User: The target is elongation factor P from Chlorophyta: MAALSAAASCASTAALSRPAVSTRRASASRGALQVRAGTISTNDFKVGTNVEVDNAPWKVVEFMHVKPGKGSAFVRSKLKNYITKCTNEKTFRAGEKLQTADVEKRTMQFTYKDDDMYVFMDMETYEETRLEPDDFTKFLIEGHNCAVLSWNGKVIGVELPLTVELEVSMTDPGVKGNTASGGDKPATLETGAVVIVPLFVQIGEKVVVDTTSGKYLSRVKK

The starting design is a 64-residue minibinder: SLAEDQRLAERLFQQNEQLAQMLEEEAGLGYFSPKQVRLRKMRRRTYKAFMEVFRRVKAKEAAQ

Modelled complex:
Amino acid sequence: MAALSAAASCASTAALSRPAVSTRRASASRGALQVRAGTISTNDFKVGTNVEVDNAPWKVVEFMHVKPGKGSAFVRSKLKNYITKCTNEKTFRAGEKLQTADVEKRTMQFTYKDDDMYVFMDMETYEETRLEPDDFTKFLIEGHNCAVLSWNGKVIGVELPLTVELEVSMTDPGVKGNTASGGDKPATLETGAVVIVPLFVQIGEKVVVDTTSGKYLSRVKK
Amino acid sequence: SLAEDQRLAERLFQQNEQLAQMLEEEAGLGYFSPKQVRLRKMRRRTYKAFMEVFRRVKAKEAAQ
């Protein structure tokens, strides 16, 4: 009986090594020898450049080179944190070198949903990754590919294709051919997502949806 | 709804067929290769998900 309490103390020592391993990402850590990020100059910024600032991955959303009449030139930037999703303004000296964030994109396929988890398969290794529901789940279709973004072995985001073709599973009937009529209607798509569509869209039609905005773009052409 | 479950079952069935095709394409790796093992596991799990939805479809059809 008392010996079991001593075993729990040894487990505490093992716990110290276990958190450092983070078994869900161990394979990605070993494969990510390129986590040594290079450097980039603020002169080479583009929208979408990934930089490591304060030990976190940030995306350059906007930047502007400023040359004041007095003082040194600088770059005013808006950076979006991949982890917190917050956007902060930060100023760098012109030509300042920053460490790039080594954000890996892996092509994965959504295979099926298991309870509240979305199961993905890496298309190169066929390893399983389970992700929680998020904004991307509204437009996921089993068998479709997406890009899973990771940094230092941690998943930091999912990028869907810009557009997706989904079938309308439920909507009100509309008047076909009425192009001058105002008004739109809600339509439930095969994934359960609801989008606003023109009145001429009918049940069983496939529509093109913008995955970023969640808006109807067009019908799928035959 | 019945229509949504029918579409989901169709997608899961197609996914299971795609996994079978991938297993054939990777047949040269050997039955016990890590990739073959992972694909077979994924296929079994996908088929289980399909069967759960398919049973729902059949139950809803019988209630009509």

Where does it sit?

Model: Two binder helices lie against the target's strands and loops. Helix 1 runs from target E167, S169 and E190, past E142 and Q109, to Y126. Helix 2 covers target Y112, M121 and the stretch from E124 to E128. The structures, like every rise, fall or lack of effect described here, are computed estimates rather than measurements.

User: What happens with R11Y and E26I together?

Model: Both are in helix 1. Binder R11 forms salt bridges with target E142 and E190 and rests on I141, while binder E26 lies against target Y126 and hydrogen-bonds to it. Predicted affinity is lower than for the start. The binder sits differently, and neither new residue keeps a steady contact. Losing the polar interactions probably matters, though the two changes can't be separated.

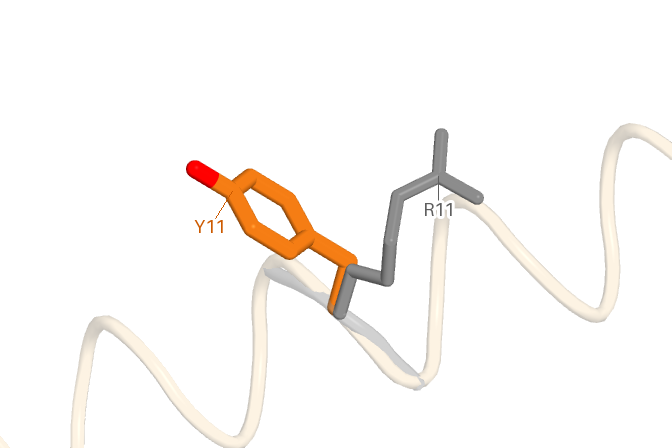
R11Y, with the old binder overlaid on the new pose, the old side chain gray and the new one orange; target residues, blue in close-ups, are too distant to draw here. In every panel, a dashed line is a polar contact in that particular model; the text follows the consensus of the predictions, so the two can differ.

User: And R11K with M42Y?

Model: R11 pairs with the two target glutamates, and M42, in helix 2, nestles among target T111, Y112, V119, M121 and E128. This mutant scores far below the start and has no reliable placement on the target. Lysine keeps the charge with less reach, and a rigid tyrosine may not fit where flexible methionine does. Either could be responsible.

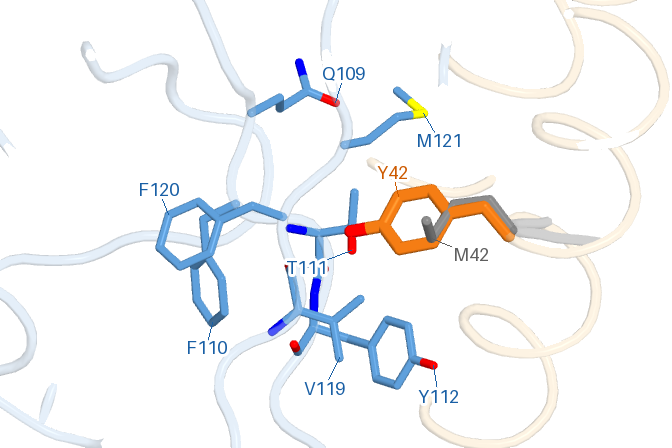
M42Y overlaid on the earlier pose, among target residues including T111, Y112, V119 and M121.

User: How about E26F and T46S?

Model: E26 has its hydrogen bond to target Y126, while T46 in helix 2 only grazes target T111 and Y112. Predicted affinity is much lower than the start's, and the binder's position is uncertain. Phenylalanine cannot make that hydrogen bond, and serine has less surface to pack with, so both may contribute.

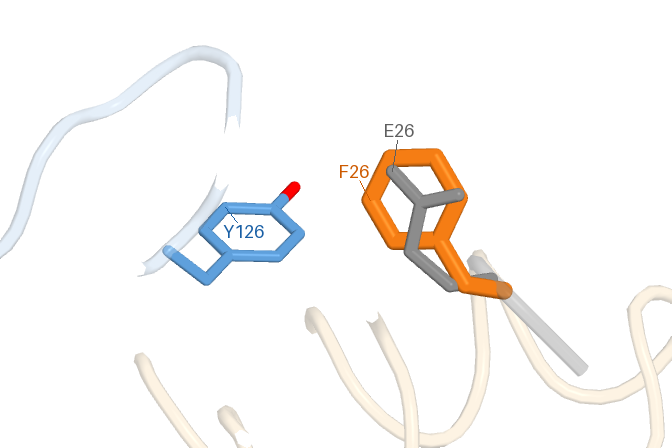
E26F overlaid on the earlier pose, beside target Y126.

User: What does R45Y do?

Model: R45, in helix 2, leans on target Y112 and forms a salt bridge with E128, although the target's positive R130 is close by. The mutant scores far below the start, with no dependable pose. Tyrosine would remove any repulsion, but the salt bridge and arginine's flexible fit seem to be worth more.

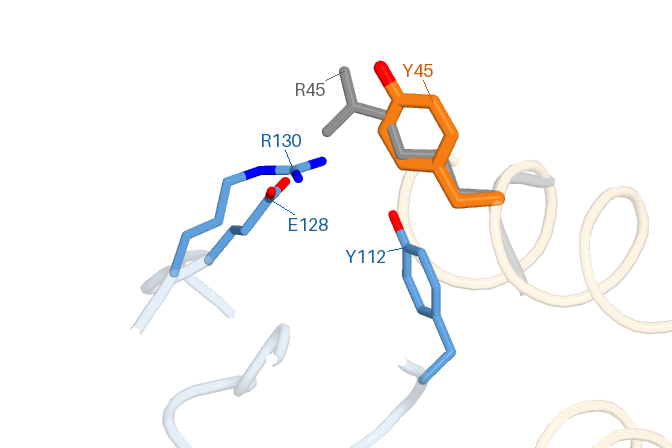
R45Y overlaid on the earlier pose, with target Y112, E128 and R130.

User: What about R38N with A49H?

Model: Both are in helix 2. R38 hydrogen-bonds to the backbone of target T125, lies along Y126 and E127, and forms a salt bridge with E127. Binder A49 touches target Y112. Against the start, predicted affinity is far lower, and no clear arrangement emerges. Asparagine lacks arginine's length and charge, and histidine may crowd the target's ring, but their shares of the loss are unknown.

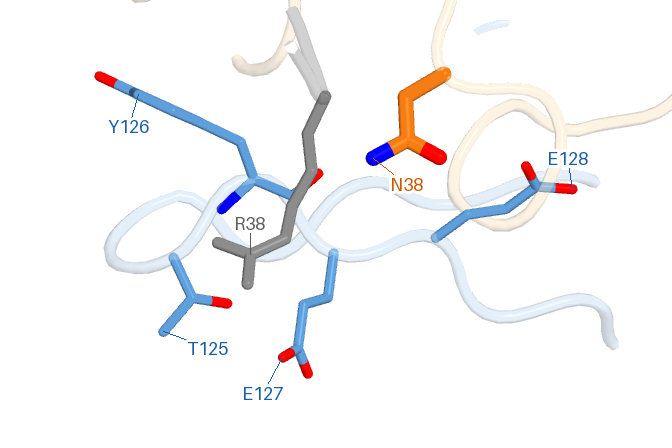
R38N overlaid on the earlier pose, with target T125, Y126, E127 and E128.

User: And R11N with Q18N?

Model: R11 bridges target E142 and E190, and Q18, further along helix 1, hydrogen-bonds to target Q109. The pair scores far below the start, and the complex is too uncertain for contacts to be read. Both side chains get shorter and one loses its charge, so they may no longer reach their partners. Asparagine is also a relatively poor helix former.

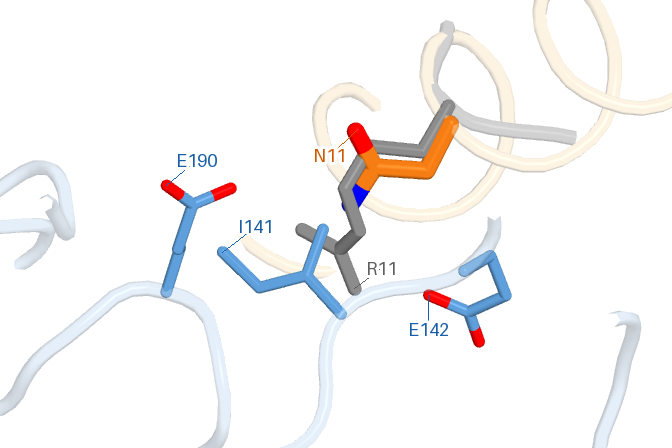
R11N overlaid on the earlier pose, with target I141, E142 and E190.

User: How does R7L fare?

Model: R7, early in helix 1, rests against target E167 and S169 and forms a salt bridge with E167. With leucine, predicted affinity is much lower than for the start, and the binder cannot be placed reliably. This acidic part of the target probably needs a positive partner, which leucine cannot supply.

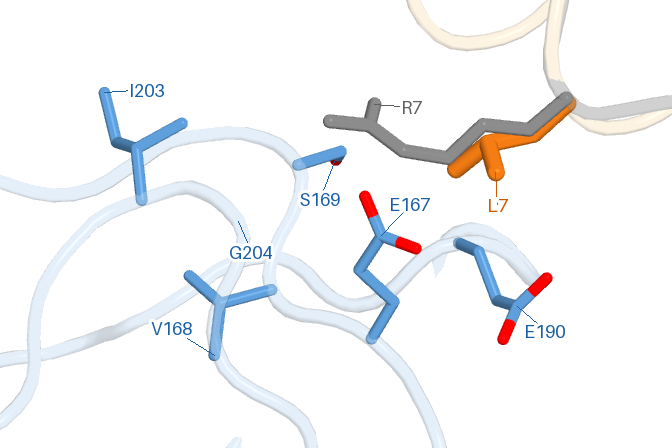
R7L overlaid on the earlier pose, near target residues including E167, S169 and E190.

User: What about A3L?

Model: A3 sits near the beginning of helix 1 and has no consistent contact with the target. The mutant scores above the start. L3 now packs against target S169, and binder E4, the hydrogen-bond partner of that serine, gains contact with target E190. The larger, helix-friendly side chain likely extends the interface to a surface alanine could not reach. A3L is kept, making this the best design so far.

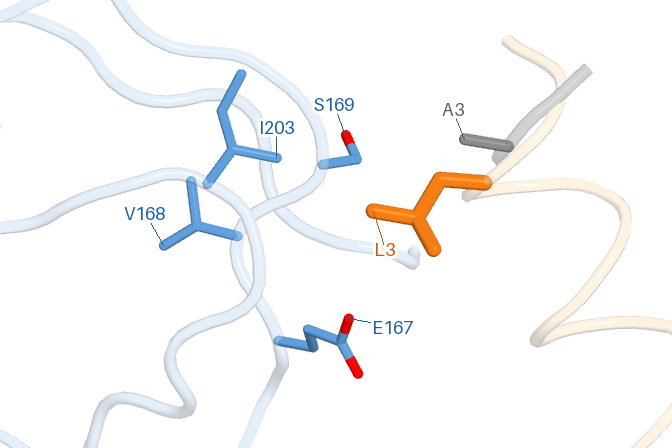
A3L, with target E167, V168, S169 and I203.

User: What if M42R and A49W are added to that?

Model: M42 fills the patch around target Y112, V119 and M121, and binder A49 also meets Y112. Predicted affinity is far lower than for the best design so far. The binder adopts another pose, in which neither new residue holds a contact. A charge on a largely hydrophobic patch could explain this, as could a bulky ring in alanine's small space.

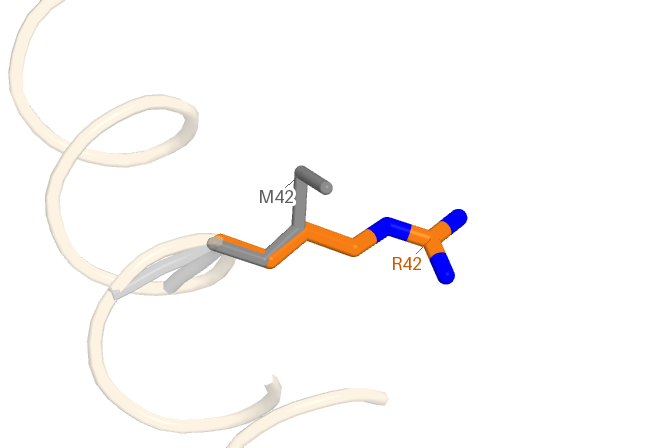
M42R, with the old binder overlaid on the new pose and no target residue near enough to draw.

User: And R11A with R45P?

Model: R11 pairs with target E142 and E190, while binder R45 pairs with target E128 and touches Y112. This mutant scores far below the best design so far. The pose shifts, leaving both positions without a lasting contact. Salt bridges disappear from both helices, and proline may distort helix 2 as well.

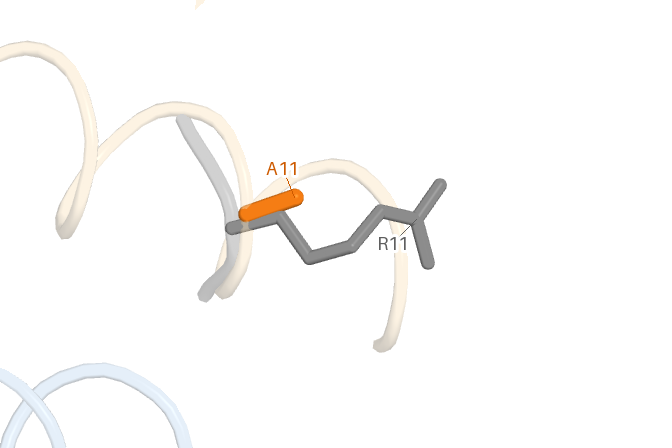
R11A, with the old binder overlaid on the new pose and no target residue in range.

User: What does E26N do by itself?

Model: It replaces the glutamate that touches and hydrogen-bonds to target Y126. Predicted affinity is much lower than for the best design so far. N26 has no steady partner, and the binder lies differently. Asparagine can form hydrogen bonds but is shorter and neutral, so glutamate's reach and charge probably count. That would also fit the mutants containing isoleucine and phenylalanine here.

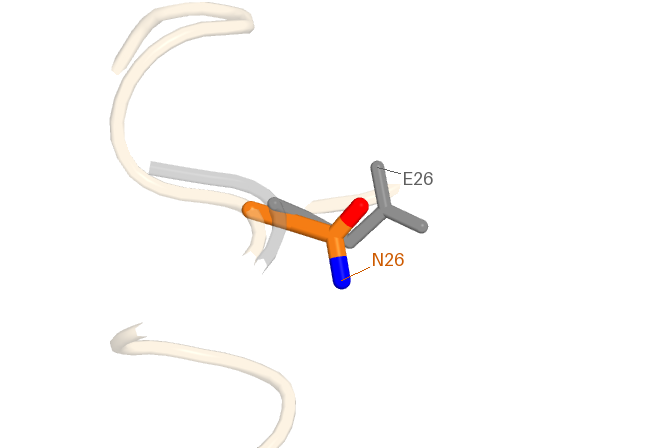
E26N, with the old binder overlaid on the new pose and the target too distant to show.

User: And M42T?

Model: M42 spans target T111, Y112, V119, M121 and E128. Threonine there scores far below the best design so far and gives no trustworthy pose. A short, branched side chain presumably cannot fill the space. Together with the tyrosine and arginine mutants, this suggests a need for something long, flexible and nonpolar.

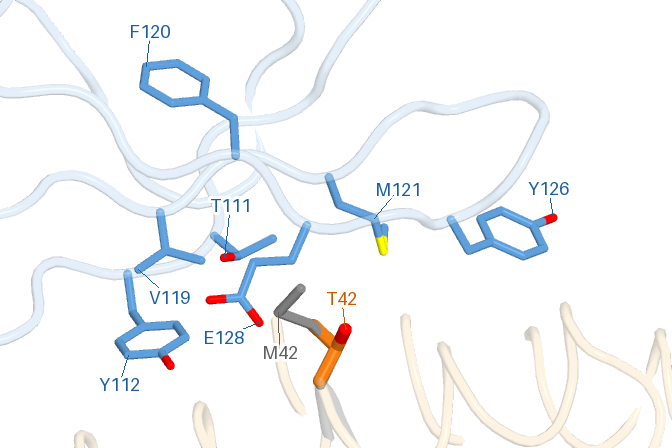
M42T overlaid on the earlier pose, among target residues including T111, Y112, V119, M121 and E128.

User: How about M22L with T46V?

Model: M22, in helix 1, rests on target M121 and Y126, while binder T46 just brushes target T111 and Y112. Predicted affinity is higher than for the best design so far. V46 now packs against target Y112, whereas L22 only skims target M121, M123 and Y126. Binder L12 also loses a contact with target E142.

Valine has threonine's shape with a methyl in place of the hydroxyl, which may suit the aromatic ring better. The contacts don't show how leucine would help, but neither change appears alone, so neither can take the credit. Both join A3L in the best design so far.

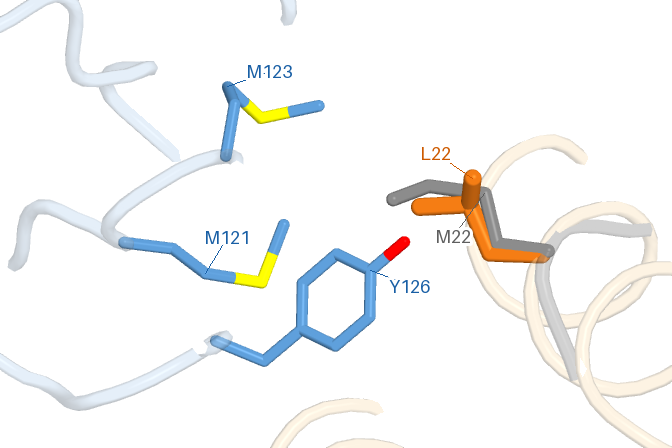
M22L, with target M121, M123 and Y126.

User: What happens with Q15V?

Model: Q15, midway along helix 1, lies against target T111 and hydrogen-bonds to Q109 and the backbone of G143. The mutant scores far below the best design so far. The binder is repositioned, with V15 making no stable contact. Glutamine's amide appears to link a target strand and loop, which a short, nonpolar valine cannot do.

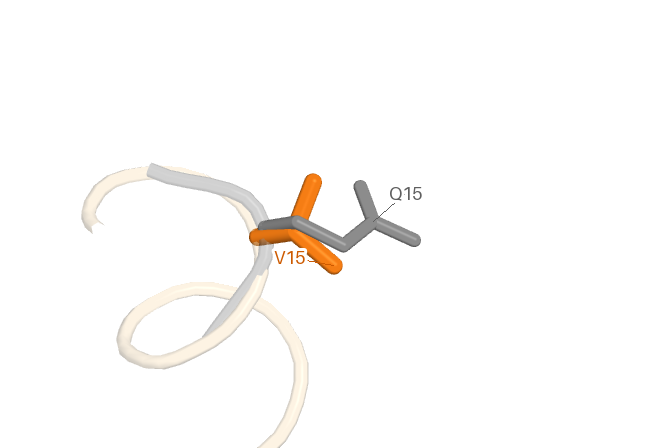
Q15V, with the old binder overlaid on the new pose and no target residue close enough to appear.

User: And K35N?

Model: K35, early in helix 2, hydrogen-bonds to the backbone of target E124 and lies against Y126. Relative to the best design so far, predicted affinity is far lower. The pose alters, and N35 finds no regular partner. Lysine's long chain probably lets it cover the ring and reach the backbone at once, while asparagine falls short.

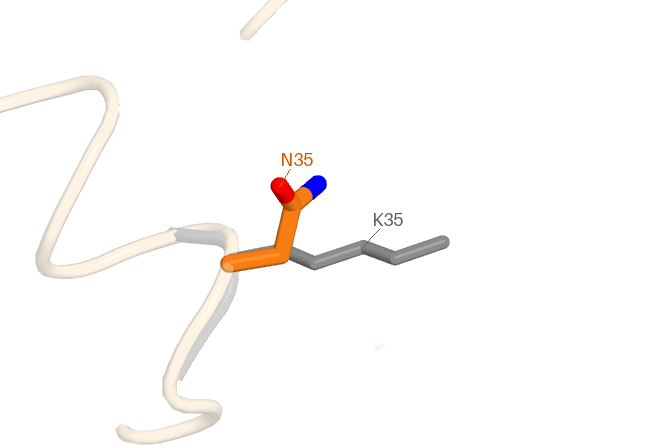
K35N, with the old binder overlaid on the new pose and no target residue within drawing distance.

User: What about R11L with L39V?

Model: R11 touches target E142 and forms salt bridges with it and E190. L39, in helix 2, sits on target M121 and Y126. This mutant scores far below the best design so far. The binder takes a different position, where neither replacement stays in contact. Leucine gives up the charge, and valine is shorter and less suited to a helix than the residue it replaces, so either may be at fault.

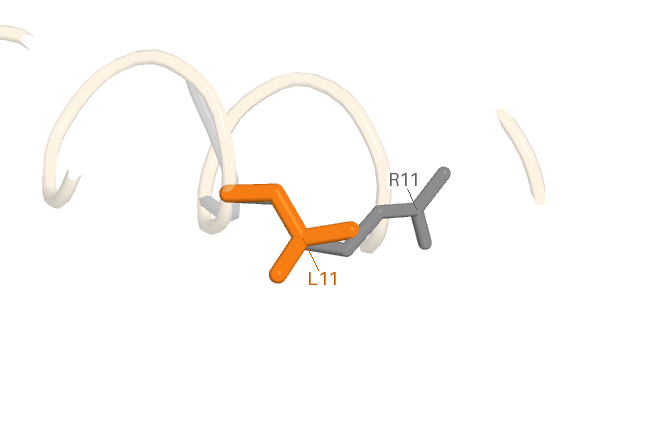
R11L, with the old binder overlaid on the new pose and no target residue nearby.

User: Which design is best overall?

Model: The one carrying A3L, M22L and T46V, whose predicted affinity is much higher than the start's and whose interface is modelled with confidence: SLLEDQRLAERLFQQNEQLAQLLEEEAGLGYFSPKQVRLRKMRRRVYKAFMEVFRRVKAKEAAQ

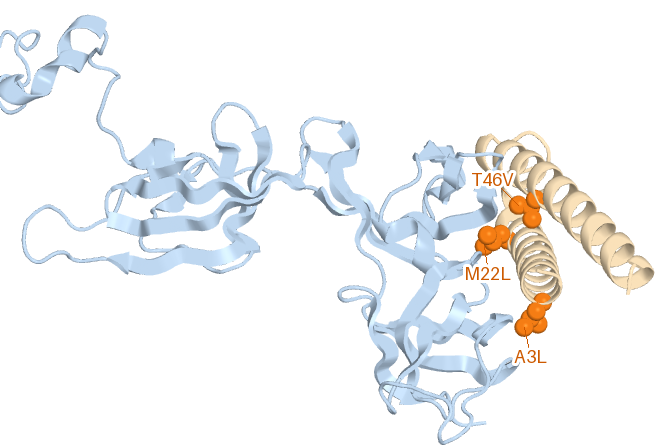
The whole final complex, with the target pale blue, the binder pale orange and the side chains from A3L, M22L and T46V as orange spheres.

User: What does this target want from a binder?

Model: The predictions favor a nonpolar centre with long polar side chains around it. In the centre, binder M42 fills the patch by target V119 and M121. Binder L19 and L39 cover target M121, and binder L12, V46 and A49 meet target Y112. Valine at 46 is favored together with leucine at 22, and leucine at 3 adds packing at the edge, on target S169.

Around the centre, they favor arginines facing the target's glutamates: R7 to E167, R11 to E142 and E190, R38 to E127, and R45 to E128. They also favor hydrogen bonds from binder Q15 and Q18 to target Q109, from binder E26 to target Y126, and from binder K35 to the target backbone at E124. The evidence is clearest for binder R7, Q15, E26, K35, M42 and R45, where a single change sharply lowers predicted affinity. Binder R11, Q18, R38, L39 and A49 change only in pairs, so their individual weight is less certain.

On these predictions, the things to avoid are shortening the polar side chains, trading salt bridges for hydrophobic bulk, and putting a short, charged or aromatic residue at binder position 42.